# Building a Binder for 7-Cyano-7-Deazaguanine Synthase, One Replacement at a Time

Our target is 7-cyano-7-deazaguanine synthase from Methanococcus aeolicus, and our binder is a three-digit-free miniature: a small helical protein of 81 residues.

Target sequence: MKAVCVLSGGLDSAVCMAMAKSEGLELYSITFDYGQRAVKKEIIASKKLSELFGAVHKVVELPFVKDFSSSALTKKEEEVPTIKNSELDNLEKATETMEKVWVPARNMILFSISSGFAEFVDAKYIYTGLNVEEGATFPDNTEEFLNRFNSVLEYGTLNKVKMKSPLYKYSKKEIVKIGKKLEEKLNVEFLKYSYSCYHDNKTDFLHCGTCESCMRRKRAFKEAGVEDPTEYIL

Starting binder: QSIAERLVEAYFDEFGEDAEFSDEEVERIADRLLDYYNHLEENGEAEIEDYLEGLSEAERNLMGNLALLYREMKEEEERRQ

Folding the sequences together gives this model.
């Protein structure tokens, strides 16, 4: 029995992969390069995690995603000199905010490619690390999106692969607790090879210690009562 | 030239047109980071949380960037000596 793990290299995806390993599944993993700021660190972490769990790791490049991105809209706004309506300043600020964080149809694209890979290798499951916090902000990170996507997969794949997000409802501290138990069960120290920092550190797995993501990570380990294996510069 | 001024220059060399902060904002956060390092050196211990108080999410991210740049500056100085 085979599974595909969608890996970003973050804590949630790492623990999801460990769960799949603990269930006795033969693992494949997939990481996407669509030009995201964190892509270099995501690939480094995902490769290490895949090595630890004996998974076949694929990196899929999606250079055309940039053709749909907000950077092109920002340049067009710079080239359009004469929109004189007084309310456009508020619309531009709202548009810029949305465009800075939203990648058009991101999970629709990523999950569709993951499903094609899963069918190709005859995987029964796809594991992904969606979480309720991002689901509150982004509709393609919701449990409802996942349920509807699985309905499409009944017709969209010949092997009817099923996508799972087993950690969706858990808090970060609960995910750390689960991860620690999995380290003990599998005899693999993997939590330290997940990467949360916003910055591109030259030393692999070095966290800055002060960005919002690092602060959430520190808090999660502290609240879980688990010794934090992470190396922080601050 | 002060260490804080060198950090400001390093920040703008790294980010250029993509810089999200003014010179004044970068210098203010750089000064706070250097106060942390000075306290750590003088006392052998320091809590970074005490130096994050009152900072926005964006300012905490900036401090992390400046800490990385500071480490790179120190490593480069050591290689030249």
């Amino acid at each position: 029995m085979k599974a595909v793990c969608v890996l970003s290299g973050g804590l949630d995806s790492a623990v999801c992969m460990a769960m799949a390993k603990s269930e006795g599944l033969e693992l494949y993993s997939i990481t996407f390069d669509y030009g995201q700021r964190a892509v270099k660190k995501e690939i480094i972490a995902s490769k290490k995690l895949s090595e630890l769990f004996g998974a076949v790791h694929k990196v899929v490049e999606l250079p055309f995603v940039k053709d749909f991105s907000s950077s092109a809209l920002t340049k067009k706004e710079e080239e359009v000199p004469t929109i004189k309506n007084s309310e456009l300043d508020n619309l531009e600020k709202a548009t810029e905010t949305m465009e800075k964080v939203w990648v058009p149809a991101r999970n629709m694209i990523l999950f569709s490619i993951s499903s094609g890979f899963a069918e190709f290798v005859d995987a029964k499951y796809i594991y992904t690390g969606l979480n309720v916090e991002e689901g509150a902000t982004f509709p393609d990170n919701t449990e409802e999106f996942l349920n509807r996507f699985n309905s499409v997969l009944e017709y969209g794949t010949l092997n009817k692969v099923k996508m799972k997000s087993p950690l969706y409802k858990y808090s970060k501290k609960e995910i750390v607790k689960i991860g620690k138990k999995l380290e003990e069960k599998l005899n693999v120290e993997f939590l330290k090879y997940s990467y949360s920092c916003y910055h591109d550190n030259k030393t692999d797995f070095l966290h800055c210690g002060t960005c919002e993501s690092c602060m959430r990570r520190k808090r999660a380990f502290k609240e879980a009562g688990v010794e934090d294996p992470t190396e922080y510069i601050l | 030239q002060s260490i804080a001024e060198r950090l400001v220059e390093a920040y703008f060399d790294e980010f250029g047109e993509d810089a999200e902060f003014s010179d004044e904002e970068v210098e203010r956060i750089a000064d706070r980071l250097l106060d942390y390092y000075n306290h750590l050196e003088e006392n052998g211990e320091a809590e970074i949380e005490d130096y994050l108080e009152g900072l926005s999410e964006a300012e905490r991210n900036l401090m992390g960037n400046l800490a990385l740049l500071y480490r790179e500056m120190k490593e480069e100085e050591e290689r030249r000596q």

Nothing here has been measured at the bench: the structures and the outcomes alike are computed, and every effect on binding is a prediction.

## Trial 1: N61I

We begin with a single replacement, N61I, on the binder's helix 4. Carrying it, the complex with the target is predicted to be more stable than that of the starting design, so N61I becomes the current lead.

In the starting design, N61 makes a backbone hydrogen bond to the target's H199 and touches the target's C211. I61 rests against H199 instead, and that hydrogen bond is gone. The whole pose shifts as well. The binder's I48 and E49 now reach the target's M215, and E57 reaches Y198, while G64 loses its backbone hydrogen bond to T210. One plausible reading is that an oily side chain suits this spot, but the shift in pose contributes too.

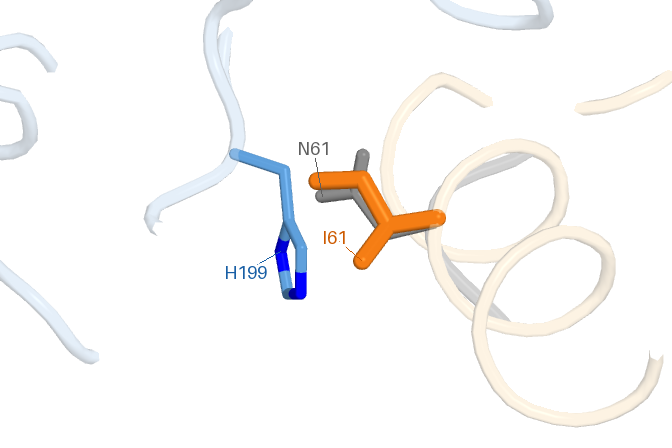
Close-up of N61I near the target's H199, with the old side chain in gray, the new one in orange and the target's residues in blue. The close-ups each come from a single predicted structure, whose polar contacts are dashed; the text goes by what most predictions agree on, which may be fewer bonds.

## Trial 2: E57G, M63L and A67M

Three replacements arrive together on helix 4: E57G, M63L and A67M. Binding of this variant is predicted to be far worse than that of the current lead, which stays as it is.

In the lead, E57 makes a backbone hydrogen bond to the target's E79 and touches Y198 and C211. M63 and A67 both lie against L234, the last residue of the target. For the variant, the modelling gives no pose we can trust, so we can't say what the new side chains touch. Glycine has no side chain at all, so the loss of E57's contacts is a likely part of the trouble. The three changes are not separated, though.

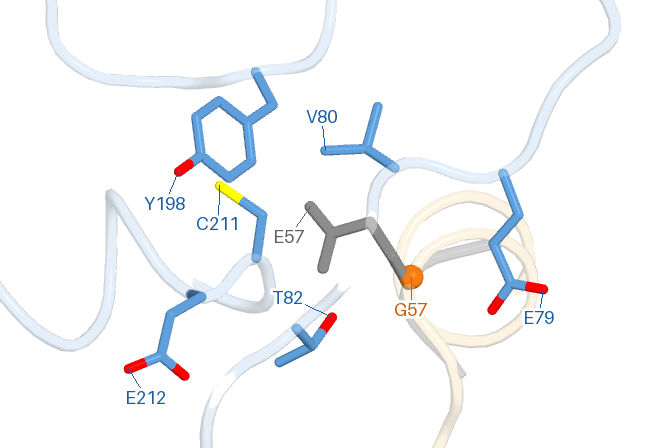
Close-up of E57G, with the target's E79, V80, T82, Y198, C211 and E212.

## Trial 3: I61N, M63L and N65R

Next come I61N, which restores the original asparagine, along with M63L and N65R. This variant is predicted to gain affinity, and all three replacements are carried forward.

N61 regains its backbone hydrogen bond to the target's H199 and its contact with C211. L63 stays against L234, just as M63 did. At position 65, the asparagine had a side-chain hydrogen bond to H199; the arginine lies against H199 and bonds through its side chain to the backbone of D200. The pose shifts again: E57 now meets the target's T82 and E212, while I48 and E49 let go of M215.

Arginine is longer than asparagine, which may be how it reaches D200. Still, the gain belongs to the trio, not to any one member.

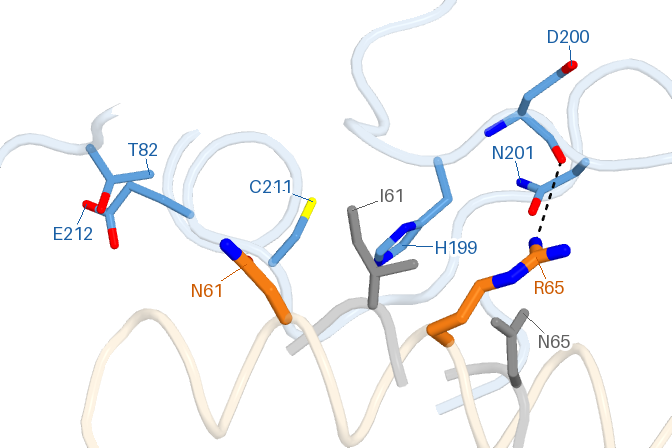
Close-up of I61N and N65R, with the target's T82, H199, D200, N201, C211 and E212.

## Trial 4: E20K, Y36F and L63F

Now we try E20K in a binder loop, Y36F on helix 2 and L63F on helix 4. Set against the current lead, this variant is predicted to be a weaker binder of the target, and it is dropped.

E20 sits beside the target's E79, two negative charges close together. K20 brings a positive charge and settles against E77 and E78, which looks like an improvement on paper. F36 keeps Y36's contact with L234. F63 also holds on to L234 and adds T210, and I48 picks up T210 too.

So the contacts, if anything, increase, and they don't explain the loss. It's a useful caution: a longer list of contacts is not the same as a better predicted binder.

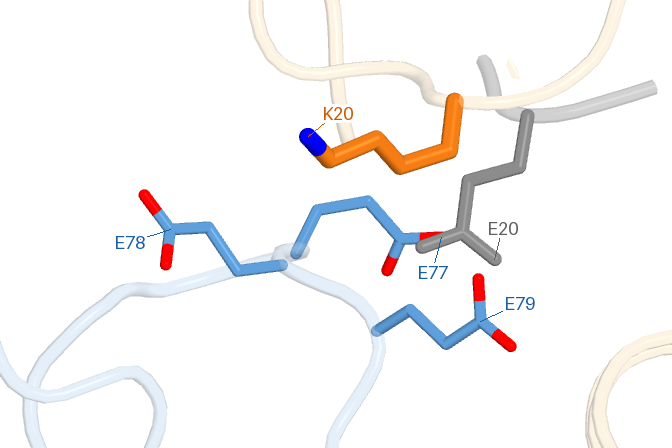
Close-up of E20K, with the target's E77, E78 and E79.

## Trial 5: Y36I and N61I

Here Y36I on helix 2 joins N61I on helix 4, the latter back for a second look on a different background. With this pair, the binder is predicted to hold the target less firmly, and the current lead stands.

I36 still touches the target's L234, as Y36 did. I61 keeps the backbone hydrogen bond to H199 and lies against that residue, giving up C211. Elsewhere, R65 loses its side-chain hydrogen bond to the backbone of D200, L68 leaves H199 and R71 leaves I233. In return, E47 forms a salt bridge with the target's K222, E49 touches M215 and A58 meets E79.

Gains and losses sit side by side, and the contacts don't settle why the balance is negative. Nor can we tell which of the two replacements is responsible.

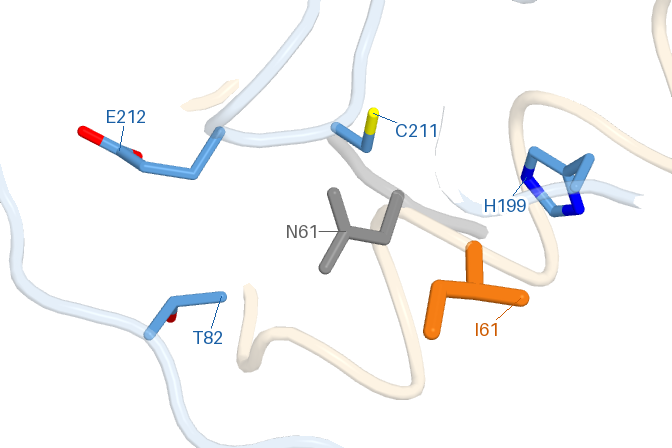
Close-up of N61I, with the target's T82, H199, C211 and E212.

## Trial 6: Y36I, H39E and E72D

Y36I returns, this time with H39E, also on helix 2, and E72D near the end of helix 4. Relative to the current lead, these replacements are predicted to make the interaction with the target stronger, and all three are kept.

I36 now has only a slight contact with L234, less than the tyrosine had. Position 39 has no steady contact with the target before or after. D72 stays against the target's K202, where E72 was, and R65 gains a backbone hydrogen bond to H199.

Aspartate keeps the negative charge that suits a lysine neighbor, which fits its being tolerated. The contacts don't show where the improvement itself comes from, and the three are untested apart.

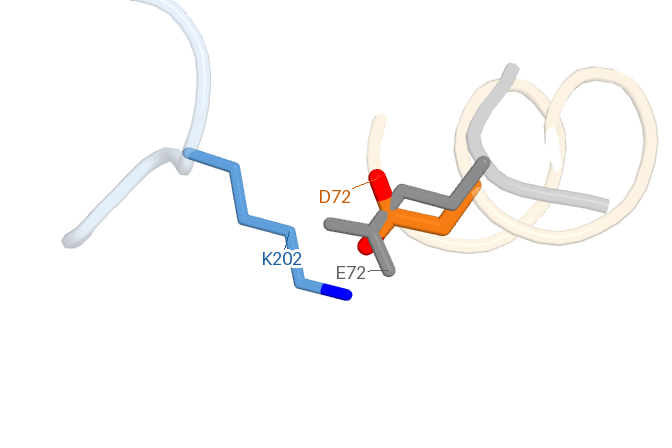
Close-up of E72D beside the target's K202.

## Trial 7: D50A and N61I

We pair D50A on helix 3 with another return of N61I. Carrying both, the complex is predicted to be more stable than the current lead's, so this variant takes over.

Position 50 touches nothing steady on the target, either as aspartate or as alanine. I61 keeps the backbone hydrogen bond to H199, and its contacts move from C211 to Y198 and H199. Around it, E49 meets M215, E57 forms a side-chain hydrogen bond to the backbone of E212, and D72 makes a salt bridge with K202. On the debit side, L63 leaves L234, L68 leaves C208, and R65 loses its side-chain bond to the backbone of D200.

An oily isoleucine against the aromatic ring of the target's Y198 is a reasonable match, though D50A may share the credit.

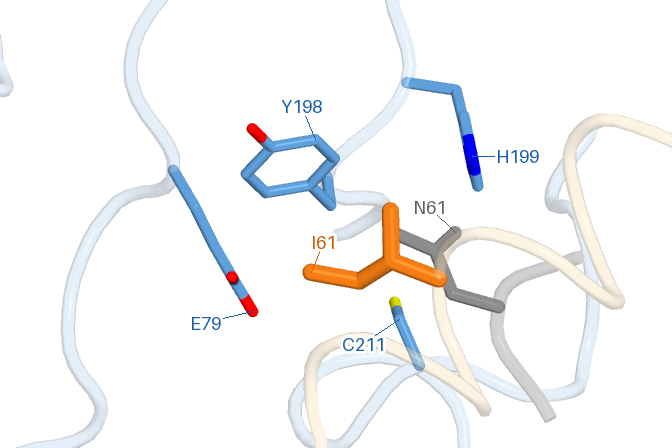
Close-up of N61I, with the target's E79, Y198, H199 and C211.

## Trial 8: E20D and I48L

The next variant carries E20D in the loop and I48L on helix 3. Its binding is predicted to be far worse than that of the current lead, and neither replacement is kept.

Position 20 has no steady contact with the target in either version. I48 lies firmly against L234, while L48 has only light contacts, spread over G209, M215, K218 and L234. The neighbors change too: I36 loses L234, and both A67 and R71 lose I233. E57 gains Y198 and C211, and L63 regains L234, without rescuing the prediction.

Leucine and isoleucine are equally large and equally oily, so the difference may lie in their shape.

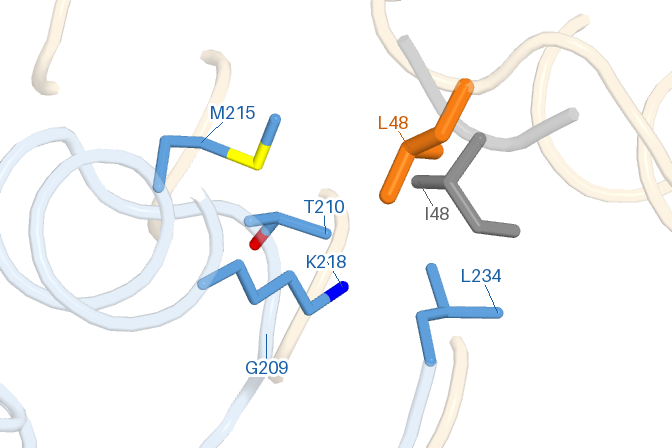
Close-up of I48L, with the target's G209, T210, M215, K218 and L234.

## Trial 9: I36F, N38S and I61D

This variant has I36F and N38S on helix 2, plus I61D on helix 4. It is predicted to lose affinity, and the current lead remains.

F36 has no steady contact with the target, where I36 touched L234. Position 38 is out of contact in both versions. D61 keeps the backbone hydrogen bond to H199 and adds one from its side chain to the same residue, but it no longer touches Y198. E49 and L52 also leave M215, and E57 loses its bond to the backbone of E212.

A charged aspartate is a poorer partner for Y198's ring than an oily isoleucine, which may be part of the story. With F36 also adrift, the blame stays shared.

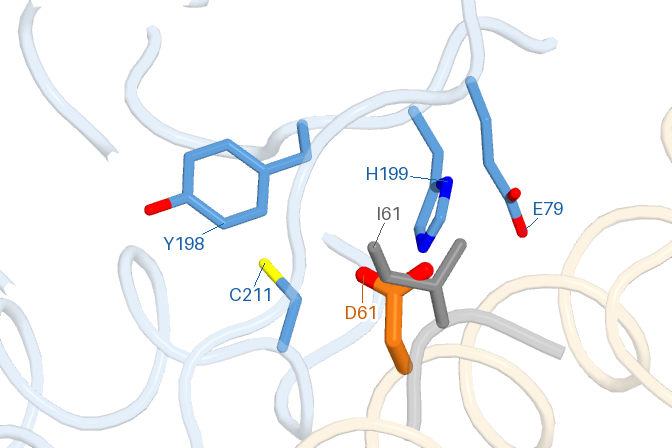
Close-up of I61D, with the target's E79, Y198, H199 and C211.

## Trial 10: I48V, E49D and R60H

I48V and E49D sit side by side on helix 3, and R60H joins them from helix 4. Set against the current lead, this variant is predicted to be a much weaker binder, and it goes no further.

In the lead, I48 lies against the target's L234, E49 touches M215, and R60 gives a backbone hydrogen bond to T210. The variant yields no reliable pose, so its new contacts are unknown. Valine and aspartate are each shorter than the residue they replace, and may fill the gap to the target less well. Which replacement does the most harm remains open.

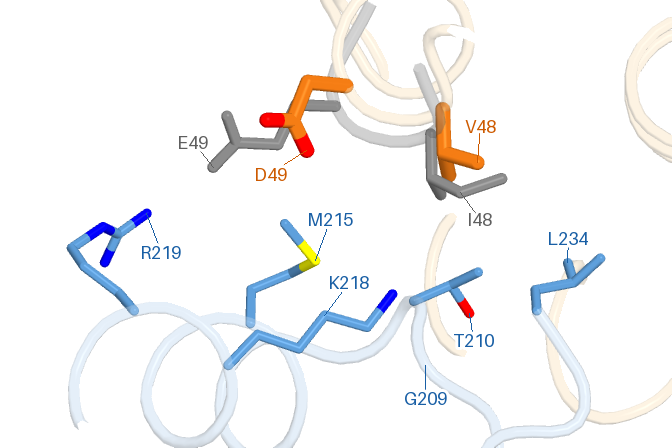
Close-up of I48V and E49D, with the target's G209, T210, M215, K218, R219 and L234.

## Trial 11: E49P

One replacement alone now: E49P, on helix 3. With it, the binder is predicted to hold the target far less firmly, and the lead is unchanged.

E49 touches the target's M215; P49 has no steady contact with the target. L63 regains L234, which is little compensation. Proline fits poorly inside a helix, so the damage may go beyond one lost contact to the helix that also presents I48 and L52. Since nothing else changes, this predicted loss does belong to E49P.

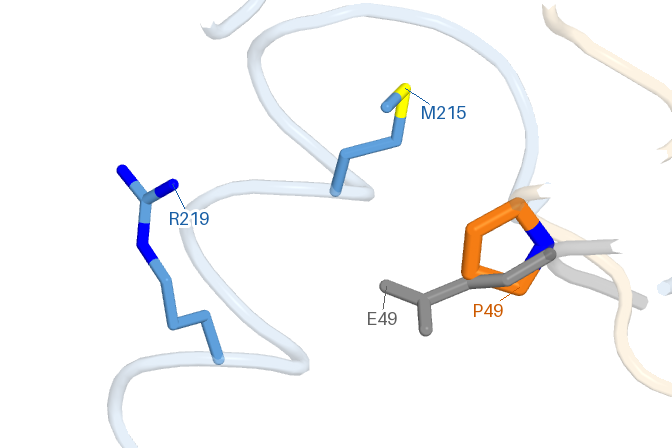
Close-up of E49P, with the target's M215 and R219.

## Trial 12: Y37L, A58R and D72E

Three positions change: Y37L on helix 2, and A58R and D72E on helix 4. Relative to the current lead, they are predicted to make the interaction with the target much weaker, and all are set aside.

Y37 lies against L234, but L37 has no steady contact with the target. R58 moves the other way, settling against E79, where A58 made only a faint contact. E72 is left with a light touch on K202, without the salt bridge that D72 makes. The opposite charges of R58 and E79 evidently don't make up for the rest. Losing Y37's broad aromatic side chain may matter most, but this trial can't isolate it.

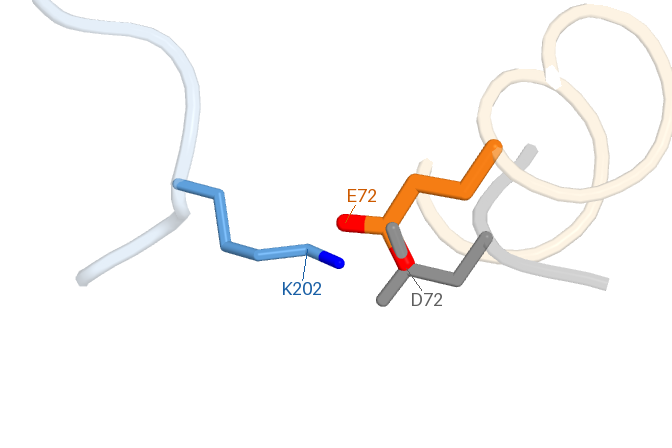
Close-up of D72E beside the target's K202.

## Trial 13: E20R, L33K and A67T

E20R in the loop, L33K on helix 2 and A67T on helix 4 come as a set. Carrying them, the complex is predicted to be far less stable than the current lead's, and the set is rejected.

In the lead, L33 lies against L234, A67 touches both I233 and L234, and E20 has no steady contact. No dependable pose emerges for the variant. Lysine puts a charge where leucine met an oily target residue, a probable handicap, though the other two replacements can't be cleared.

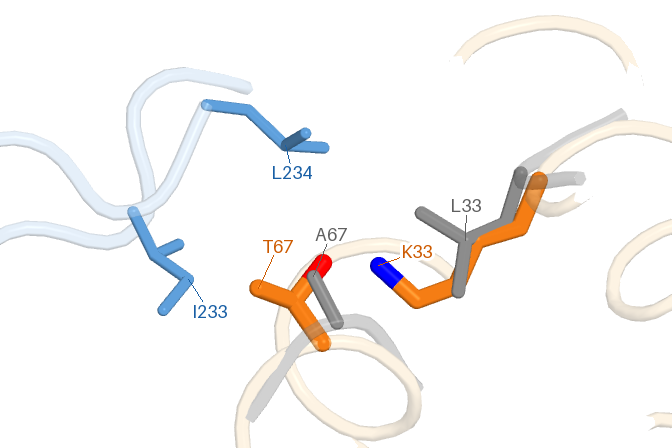
Close-up of A67T and L33K, with the target's I233 and L234.

## Trial 14: L52V, L63N and R71F

L52V on helix 3 is combined with L63N and R71F on helix 4. Binding is predicted to be far worse than that of the current lead, which holds its place.

L52 touches the target's T210 and M215, L63 touches T210, and R71 lies against I233. Again the variant has no trustworthy pose. L52V shortens an oily side chain and L63N swaps one for a polar group, so weaker oily contact is a fair guess. The individual shares are unknown.

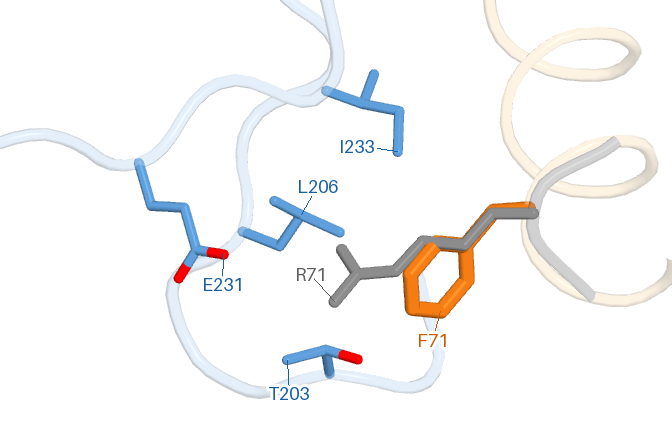
Close-up of R71F, with the target's T203, L206, E231 and I233.

## Trial 15: I48L

I48L comes back, now by itself. The variant is predicted to lose a great deal of affinity, and the current lead stays.

As before, L48 makes only light contacts, here with G209, T210, M215, K218 and L234, in place of I48's firm one with L234. I36 again loses L234, and A67 and R71 again lose I233; E57 gains Y198. This isolates what trial 8 left open: I48L is enough on its own for a large predicted loss. The side chain's shape again looks like the likeliest reason.

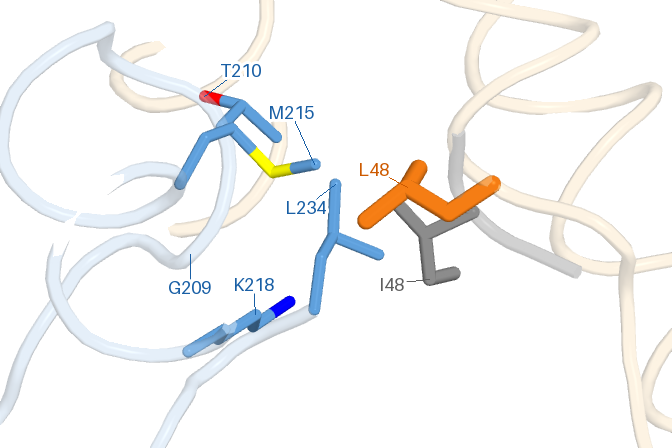
Close-up of I48L, with the target's G209, T210, M215, K218 and L234.

## Trial 16: L33Q, I48F and A58Q

The last variant carries L33Q on helix 2, I48F on helix 3 and A58Q on helix 4. Set against the current lead, it is predicted to be a far weaker binder, and it is not adopted.

Q33 loses leucine's contact with L234, while F48 keeps its own. Q58 gains a side-chain hydrogen bond to E79 and touches T82. E20 even forms a salt bridge with the target's R37 and a hydrogen bond to Y198. Against that, I36 leaves L234, E49 leaves M215, and D72 loses its salt bridge with K202. Polar glutamine is a poor match for L234, which may count heavily here, but the effects remain entangled.

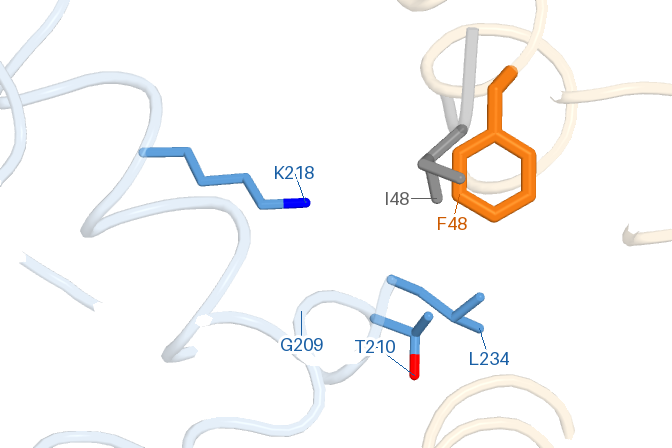
Close-up of I48F, with the target's G209, T210, K218 and L234.

## The best design

The overall best is the lead set in trial 7, predicted to bind far better than the starting design. It differs from the start by Y36I, H39E, D50A, N61I, M63L, N65R and E72D.

Final binder: QSIAERLVEAYFDEFGEDAEFSDEEVERIADRLLDIYNELEENGEAEIEAYLEGLSEAERILLGRLALLYRDMKEEEERRQ

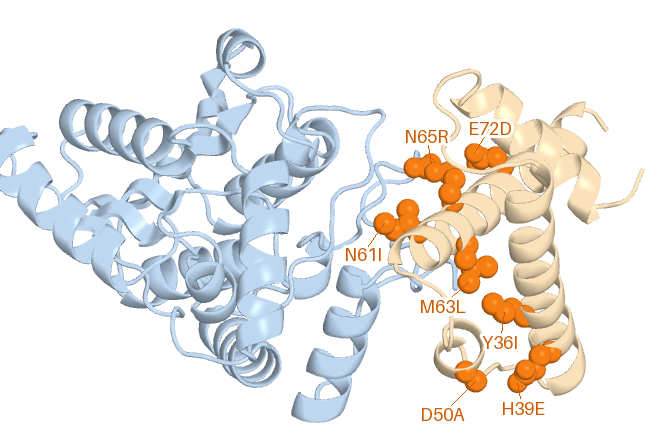
The whole final complex, with the target in pale blue, the binder in pale orange and the side chains that differ from the start as orange spheres.

## What this target wants from a binder

The predictions favor an oily cluster around the target's L234, built from L33, I36, Y37, I48 and A67. Position 48 gives the clearest lesson: keep isoleucine, because leucine alone costs a lot, and valine and phenylalanine appear only in failing sets. Polar or charged residues at 33 look unwise, though neither was tried alone. Isoleucine at 36 is less certain, since it appears in both a better and a worse pair or trio.

On helix 3, keep E49 and L52 facing M215, and keep proline out of position 49.

On helix 4, the backbones of R60 and G64 hydrogen-bond to T210, so the helix itself needs to stay in place. Isoleucine at 61 suits Y198 and H199 in the best design, but its effect depends on the background: it helps alone at the start and beside D50A, yet not beside Y36I in trial 5. Leucine at 63 and arginine at 65 came in with a gain. At 72, a negative charge answers K202, and aspartate looks preferable to glutamate, with the doubt that both were tested in company.

Finally, avoid chasing extra contacts with E79 through position 58. Arginine and glutamine both make them, and both belong to variants predicted to be far worse.